Substitutions in a minibinder against a HIT family hydrolase

A binder at this site on a HIT family hydrolase from Parvibaculaceae had to meet two kinds of surface at once: a helix mixing greasy and charged side chains, and a neighboring region of loops and strands offering backbone groups and histidines. Covering nonpolar surface generally helps binding, but covering a polar group costs its hydrogen bonds to water unless the binder replaces them.

Target sequence: MTWVFWQLAEWRLPQIKAESIAKPSPFETMAEDVWVAQTANAFAIEVVKEKLAPVHLLVISKERYATILDVPPEVRGEMINFAVDLARTYGVADSGFRLTTNTNPQGAQTVYHVHIHVIGGRQMGWLG

Starting 64-residue minibinder: GIIEYRGEEFTLEEFKEYIRKQGVELPEAQYELIADLREEYKDNQEEFKNFVDDALTEYKAANQ

Predicted structure:
């Protein structure tokens, strides 16, 4: 990607965010009965449709922050710790797992309510 | 302009409809960004596909 693409993504970012936050996020309208675990400031769900791996979880902030950049440091740490604990619970800590959170347009973010993917249970491939 | 994606060619409006049929609703400005990106990736279609796939996968995981 060239610096021209980087500038175009920055130019469009405010519009993308404005349209996204104009309506509730999918995590805000989600029934709590799908939560598989929670902490004070986060909850987790299993991804069941089009999973990236045999273990695929989302760790989601209870409060809506658009991106990881907006999350208070203590909540950010809580979410990471929670994701690591889930990797242990789901049996992928020793074999290996990946944590991914997409941020802003070049990071391929499409849902502006912060969440961390926990992905494991298979050989991981291409990073980006 | 023409968007090439997964071996198919689309106008922007055709691409939006293709994506919408998968249950994905993106902001208009995000479709415009994707259209802008096709020119940057015209010689690197595998990277364009991976970027679009990453974005759609994130959306679908959240909206299951």
């Amino acid at each position: 990607m060239t610096w021209v693409f980087w500038q175009l993504a920055e130019w469009r970012l405010p519009q993308i965010k404005a349209e996204s936050i104009a309506k509730p996020s999918p995590f805000e309208t989600m029934a709590e009965d799908v939560w598989v675990a929670q902490t004070a400031n986060a909850f987790a769900i299993e991804v069941v449709k089009e999973k990236l791996a045999p273990v695929h979880l989302l760790v989601i902030s209870k409060e809506r922050y658009a991106t990881i950049l907006d999350v208070p440091p203590e909540v950010r740490g809580e979410m990471i710790n929670f994701a690591v604990d889930l990797a242990r619970t789901y049996g992928v800590a020793d074999s290996g797992f990946r944590l991914t959170t997409n941020t802003n347009p070049q990071g391929a973010q499409t849902v502006y309510h912060v969440h961390i993917h926990v992905i494991g249970g298979r050989q991981m491939g291409w990073l980006g | 302009g023409i968007i090439e994606y997964r071996g198919e060619e689309f106008t922007l409006e055709e691409f939006k409809e293709y994506i919408r049929k998968q249950g994905v609703e993106l902001p208009e400005a995000q479709y415009e960004l994707i259209a802008d990106l096709r020119e940057e990736y015209k010689d690197n279609q595998e990277e364009f596909k991976n970027f679009v796939d990453d974005a759609l996968t994130e959306y679908k995981a959240a909206n299951q």

All structures and changes in binding described here were calculated, and none was measured. At the start, the binder's second helix lay against the target helix running through F5, R12 and E19, while its third helix met the target loop around T110. Each mutant was compared with the parent sequence, meaning the best design up to that point.

L33Y was predicted to improve binding. In the binder's second helix, leucine had packed against target A9, R12 and P105, and tyrosine kept these while also reaching L8. The broader ring probably covered this largely nonpolar patch more fully. This mutant became the parent sequence.

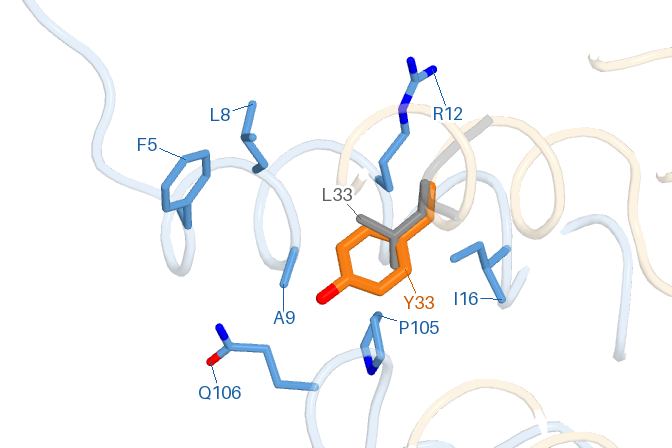
L33Y near target L8, A9, R12 and P105, with the old side chain in gray, the new one in orange and target residues in blue. In every panel, a dashed line is a polar contact in that particular model; some don't hold up in repeat predictions, and the text doesn't count them.

L26I+E40A gave a large predicted loss. In the binder's loop, leucine had rested on target T110, which isoleucine only grazed. Alanine in the second helix still touched target F5, but binder E58 lost its hydrogen bond to target N102. Either substitution could have been responsible.

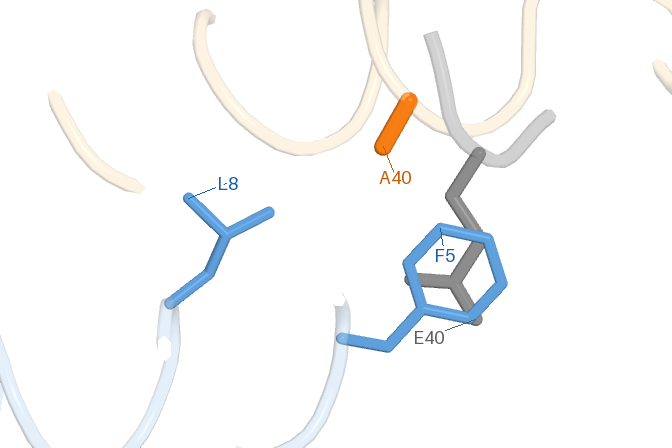
E40A beside target F5 and L8.

E40L+A55W+Q64Y was disfavored by the calculation. Leucine added target L8 to the existing F5 contact. Tryptophan packed against target T110 but lacked alanine's backbone hydrogen bond to it. The terminal tyrosine traded glutamine's hydrogen bonds to the backbone of target E46, V48 and K49 for packing on M30, I45 and V48. The lost polar contacts may have outweighed the new packing.

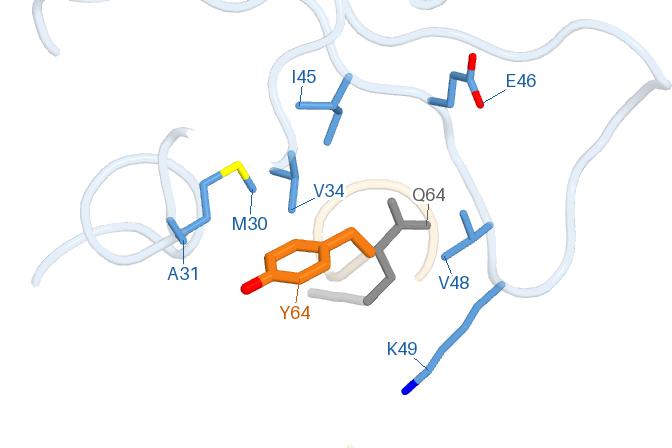
Q64Y near target M30, I45, E46, V48 and K49.

E39A+E58A+Y59V was predicted to bind much more weakly. Binder E39 had hardly touched the target, whereas E58, in the third helix, had hydrogen-bonded to target N102, T110 and the V111 backbone. Alanine could only pack against V111 and H115, and valine lost tyrosine's backbone hydrogen bond to T110. Dismantling this network was the likely cost, although no substitution was isolated.

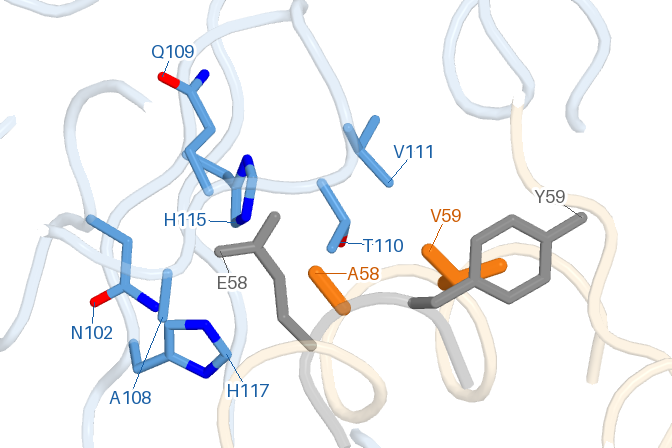
E58A and Y59V among target N102, T110, V111 and H115.

Y59H was predicted to impair binding. Histidine kept tyrosine's contacts with target T110 and added V111, but neighboring binder E58 exchanged its hydrogen bonds to target N102 and the V111 backbone for one to H115. The smaller ring may have acted by unsettling its neighbor.

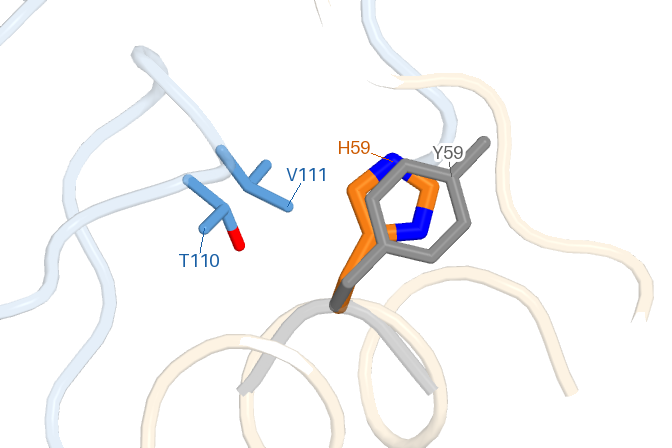
Y59H beside target T110 and V111.

For E40F+Q64Y, the predicted loss was large. Phenylalanine extended the target F5 contact to V4 and L8, while tyrosine again gave up the terminal hydrogen bonds, this time packing on target M30, V34 and V48. As in the earlier mutant carrying Q64Y, binder D54 lost contact with target N102 and A108, suggesting a shift of the third helix.

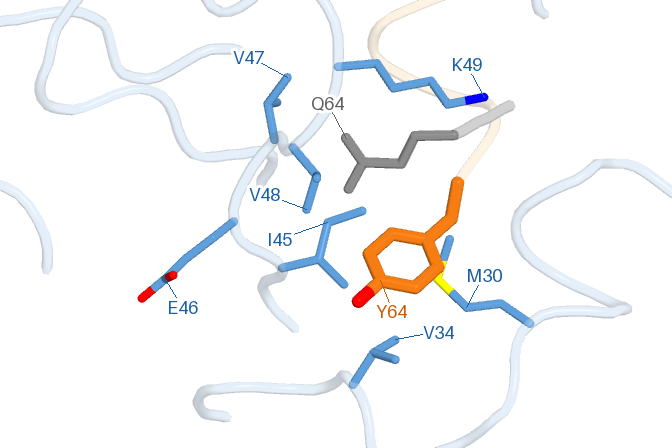
Q64Y near target M30, V34, E46, V48 and K49.

E28H+K60G was strongly disfavored by the calculation. Histidine preserved the backbone hydrogen bond to target E19, which needed no particular side chain. Glycine removed lysine's salt bridge to target E50, and binder D54 and E58 both lost hydrogen bonds to target N102. Glycine also tends to loosen helices, making it the more plausible cause.

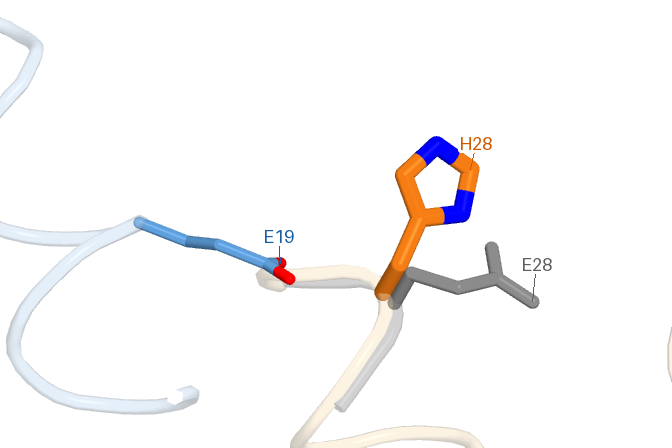
E28H beside target E19.

F51Y+E58D+N63I produced a predicted gain. Tyrosine packed on target A108 as phenylalanine had, and isoleucine took over asparagine's contact with target P26. The shorter aspartate gave up glutamate's hydrogen bonds to target N102 and V111, kept those to T110, and formed new ones to H115 and H117. Binder A61 also reached target L58. A carboxylate suits histidine partners, though its share of the gain was not isolated. All three substitutions entered the parent sequence.

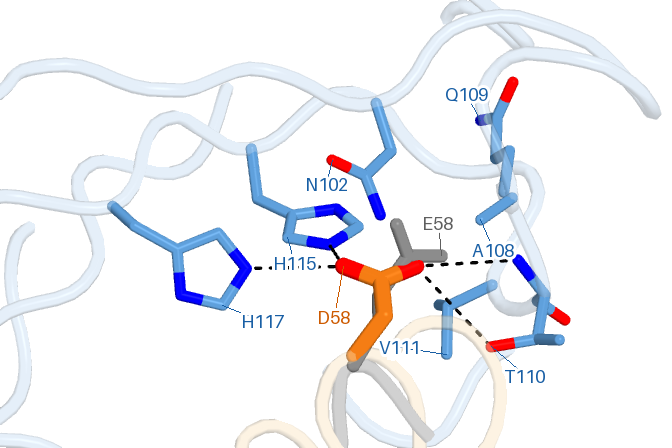
E58D among target N102, T110, V111, H115 and H117.

Y59H, made in this new parent sequence, again gave a predicted loss. Histidine still packed on target T110 and V111 and hydrogen-bonded to T110, but binder A55 and D58 lost their hydrogen bonds to that threonine. In both backgrounds, tyrosine seemed to support the bonding of its neighbors.

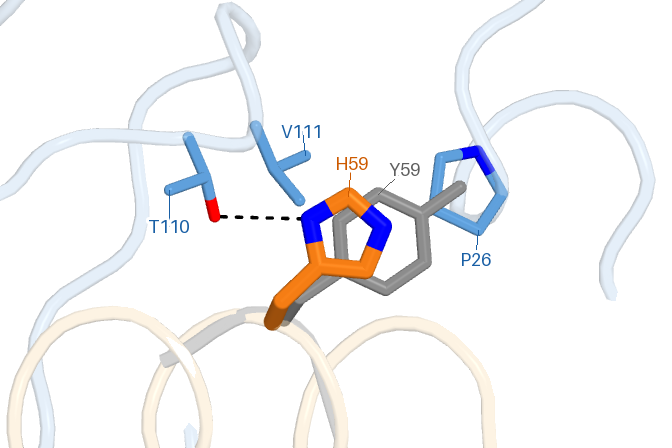
Y59H near target P26, T110 and V111.

E32D+D36P+E40D was predicted to bind more weakly. Binder D32 gained a salt bridge to target R12, but proline abandoned both the R12 salt bridge and the L8 packing of D36. The shortened D40 no longer reached target L8 either. Proline, lacking an amide hydrogen, may also have distorted the second helix.

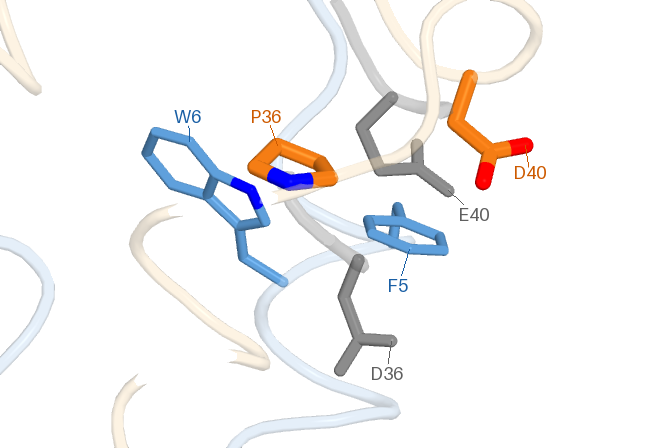
D36P and E40D near target F5 and W6, with the old binder laid onto the new pose.

A62M left predicted binding essentially unchanged. Near the end of the third helix, methionine retained alanine's packing on target P26 and F27 but lost V111. The extra bulk seemed tolerable without being useful, and it was not kept.

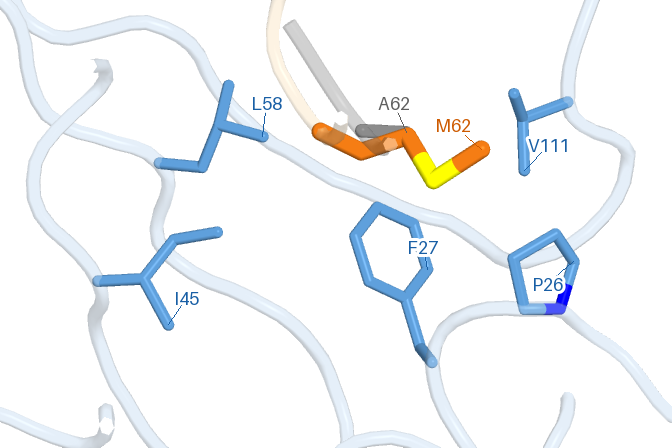
A62M near target P26, F27 and V111.

A29S+Y31F was about neutral in the calculation. At the start of the second helix, serine kept alanine's contacts and added hydrogen bonds to target E19 and the I16 backbone, while neither ring at binder position 31 made lasting contact. The new bonds may only have repaid the cost of taking a hydroxyl out of water. The parent sequence stayed as it was.

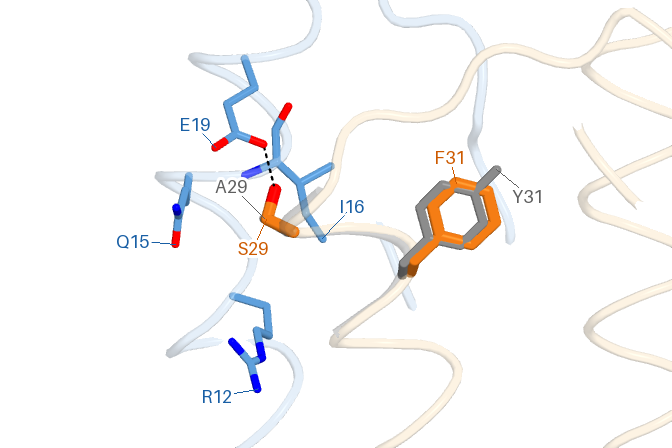
A29S and Y31F, with target R12, Q15, I16 and E19.

A55T+D58T brought a large predicted loss. Binder A55 and D58 had both hydrogen-bonded to target T110, but the mutant could not be placed reliably, so its contacts were unknown. Threonine lacks aspartate's charge, and its branching suits helices poorly, either of which could have mattered.

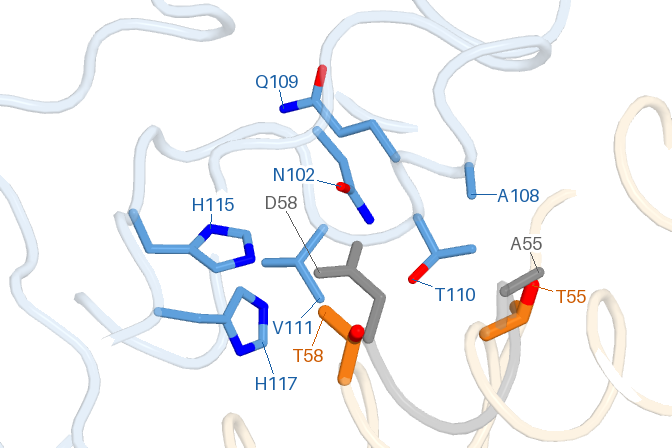
A55T and D58T near target N102, T110, H115 and H117.

Q30E+D58L was likewise predicted to impair binding severely, and gave no trustworthy complex. Glutamate put a charge where glutamine had packed on target I16. Leucine, although close to aspartate in shape, could not hydrogen-bond to the target histidines through its side chain.

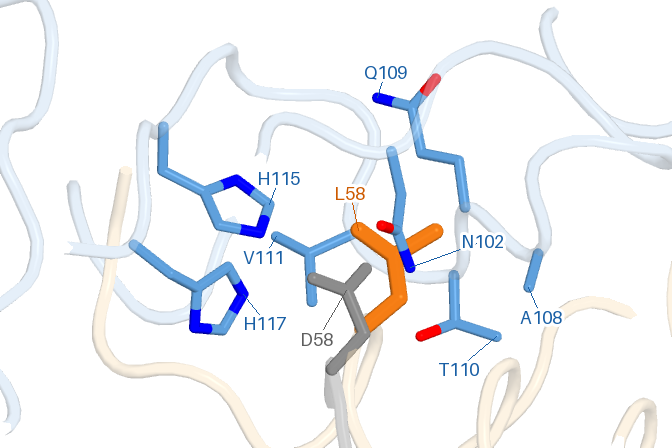
D58L near target N102, T110, H115 and H117, with the mutant laid onto the earlier design's pose.

P27Y was heavily disfavored by the calculation. Proline had packed against target E19 from the loop before the binder's second helix, and with tyrosine the binding arrangement became uncertain. The large ring may not have fitted there.

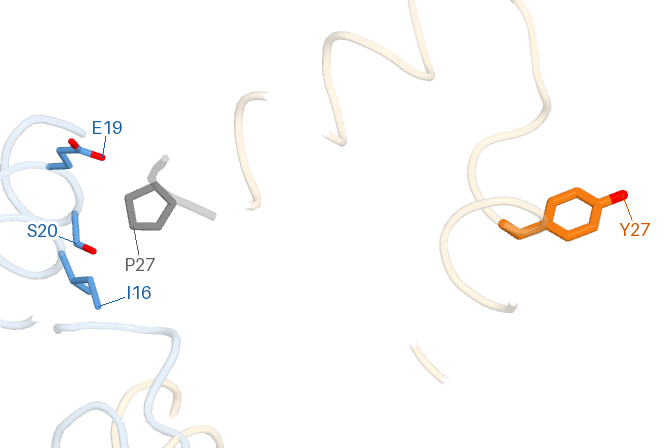
P27Y near target I16, E19 and S20, with the mutant laid onto the earlier design's pose.

E4R+P27S+T57L made little difference to predicted binding and was not carried forward. Binder position 4 stayed clear of the target, and leucine packed on target L52 as threonine had. Serine kept the contact with target E19 and added a hydrogen bond, suggesting that position 27 needed a small residue more than proline itself.

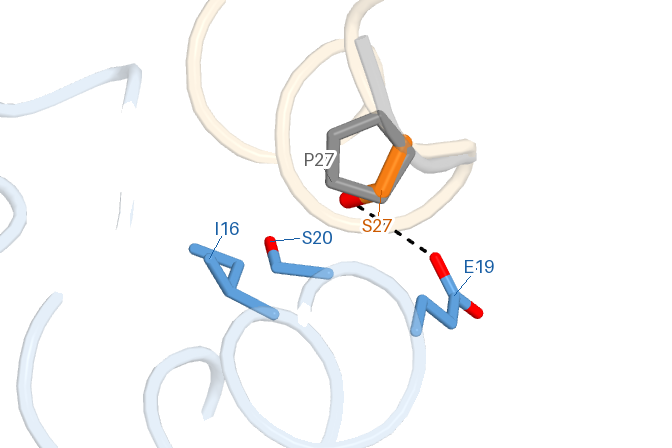
P27S beside target I16, E19 and S20.

With Q30K, predicted binding was about the same. Lysine packed on target I16 like glutamine and added a hydrogen bond to the target Q109 backbone. That bond had come and gone in other mutants and apparently counted for little, so glutamine remained.

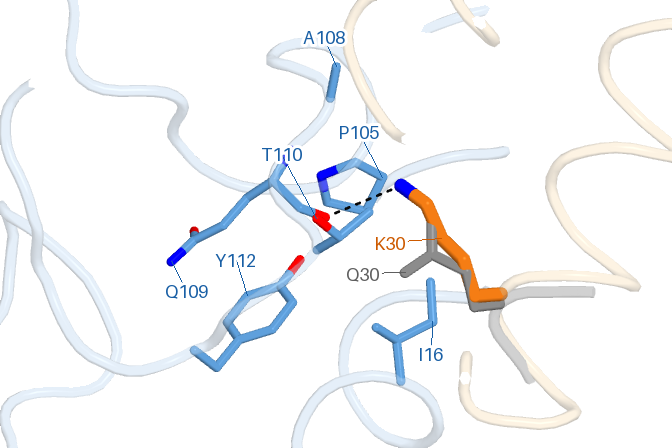
Q30K near target I16, Q109 and T110.

D58F was predicted to bind far more weakly, with no dependable placement on the target. This substitution isolated binder position 58, replacing the carboxylate that had bonded to target T110, H115 and H117 with a bulky nonpolar ring. Together with the mutants carrying alanine, threonine and leucine, it pointed to a pocket that preferred an acid.

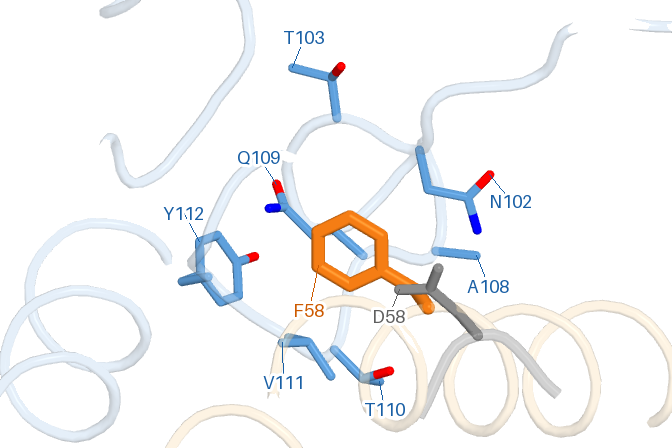
D58F near target N102, T110 and V111, with the mutant laid onto the earlier design's pose.

A29S+E40L was favored by the calculation and became the parent sequence. Serine added hydrogen bonds to target E19 and the Q15 and I16 backbone, although binder D58 lost its bond to the T110 side chain. Where glutamate had touched only target L8, leucine packed on W3, F5 and L8, a nonpolar patch well suited to it. The earlier neutral result with A29S suggested that leucine mattered more, but E40L was never tested alone and had also appeared in a disfavored combination.

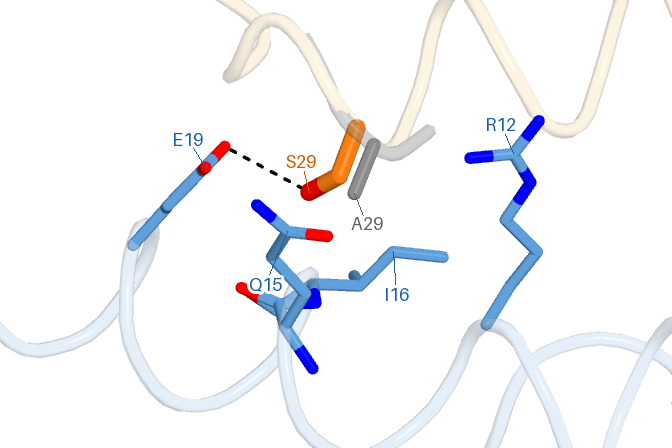
A29S beside target Q15, I16 and E19.

The best design carried A29S+L33Y+E40L+F51Y+E58D+N63I. It showed a large predicted gain over the starting binder, and its interface was modelled with confidence.

Final sequence: GIIEYRGEEFTLEEFKEYIRKQGVELPESQYEYIADLRELYKDNQEEFKNYVDDALTDYKAAIQ

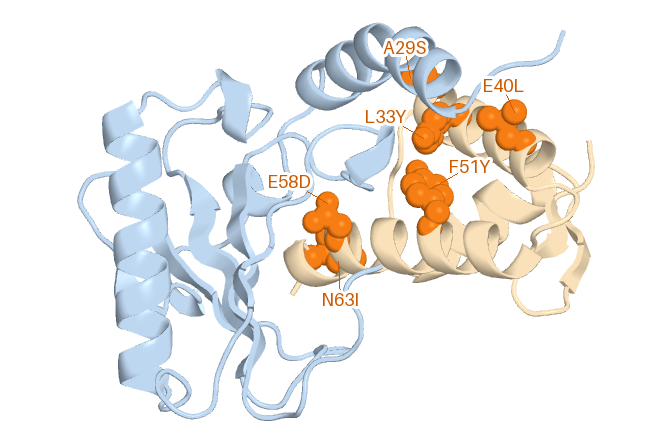
The final complex, with the target in pale blue, the binder in pale orange and side chains that differ from the start as orange spheres.

Along the target helix, the predictions favored tyrosine at binder position 33 over L8, A9 and P105, and probably leucine at 40 against W3, F5 and L8. The best design also paired binder E32 and D36 with target R12, and kept small residues at 27 and 29 beside target E19. In the polar region, the predictions favored an acid at binder position 58, probably aspartate facing target H115 and H117, with tyrosine rather than histidine at 59 and an intact backbone hydrogen bond from binder A55 to target T110. They disfavored a bulky ring at 27 or 58. Less certainly, because the substitutions came in combinations, they argued against other uncharged residues at 58, proline or glycine within the contacting helices, and loss of the bonds made by binder K60 and Q64 to the target loop from V48 to E50.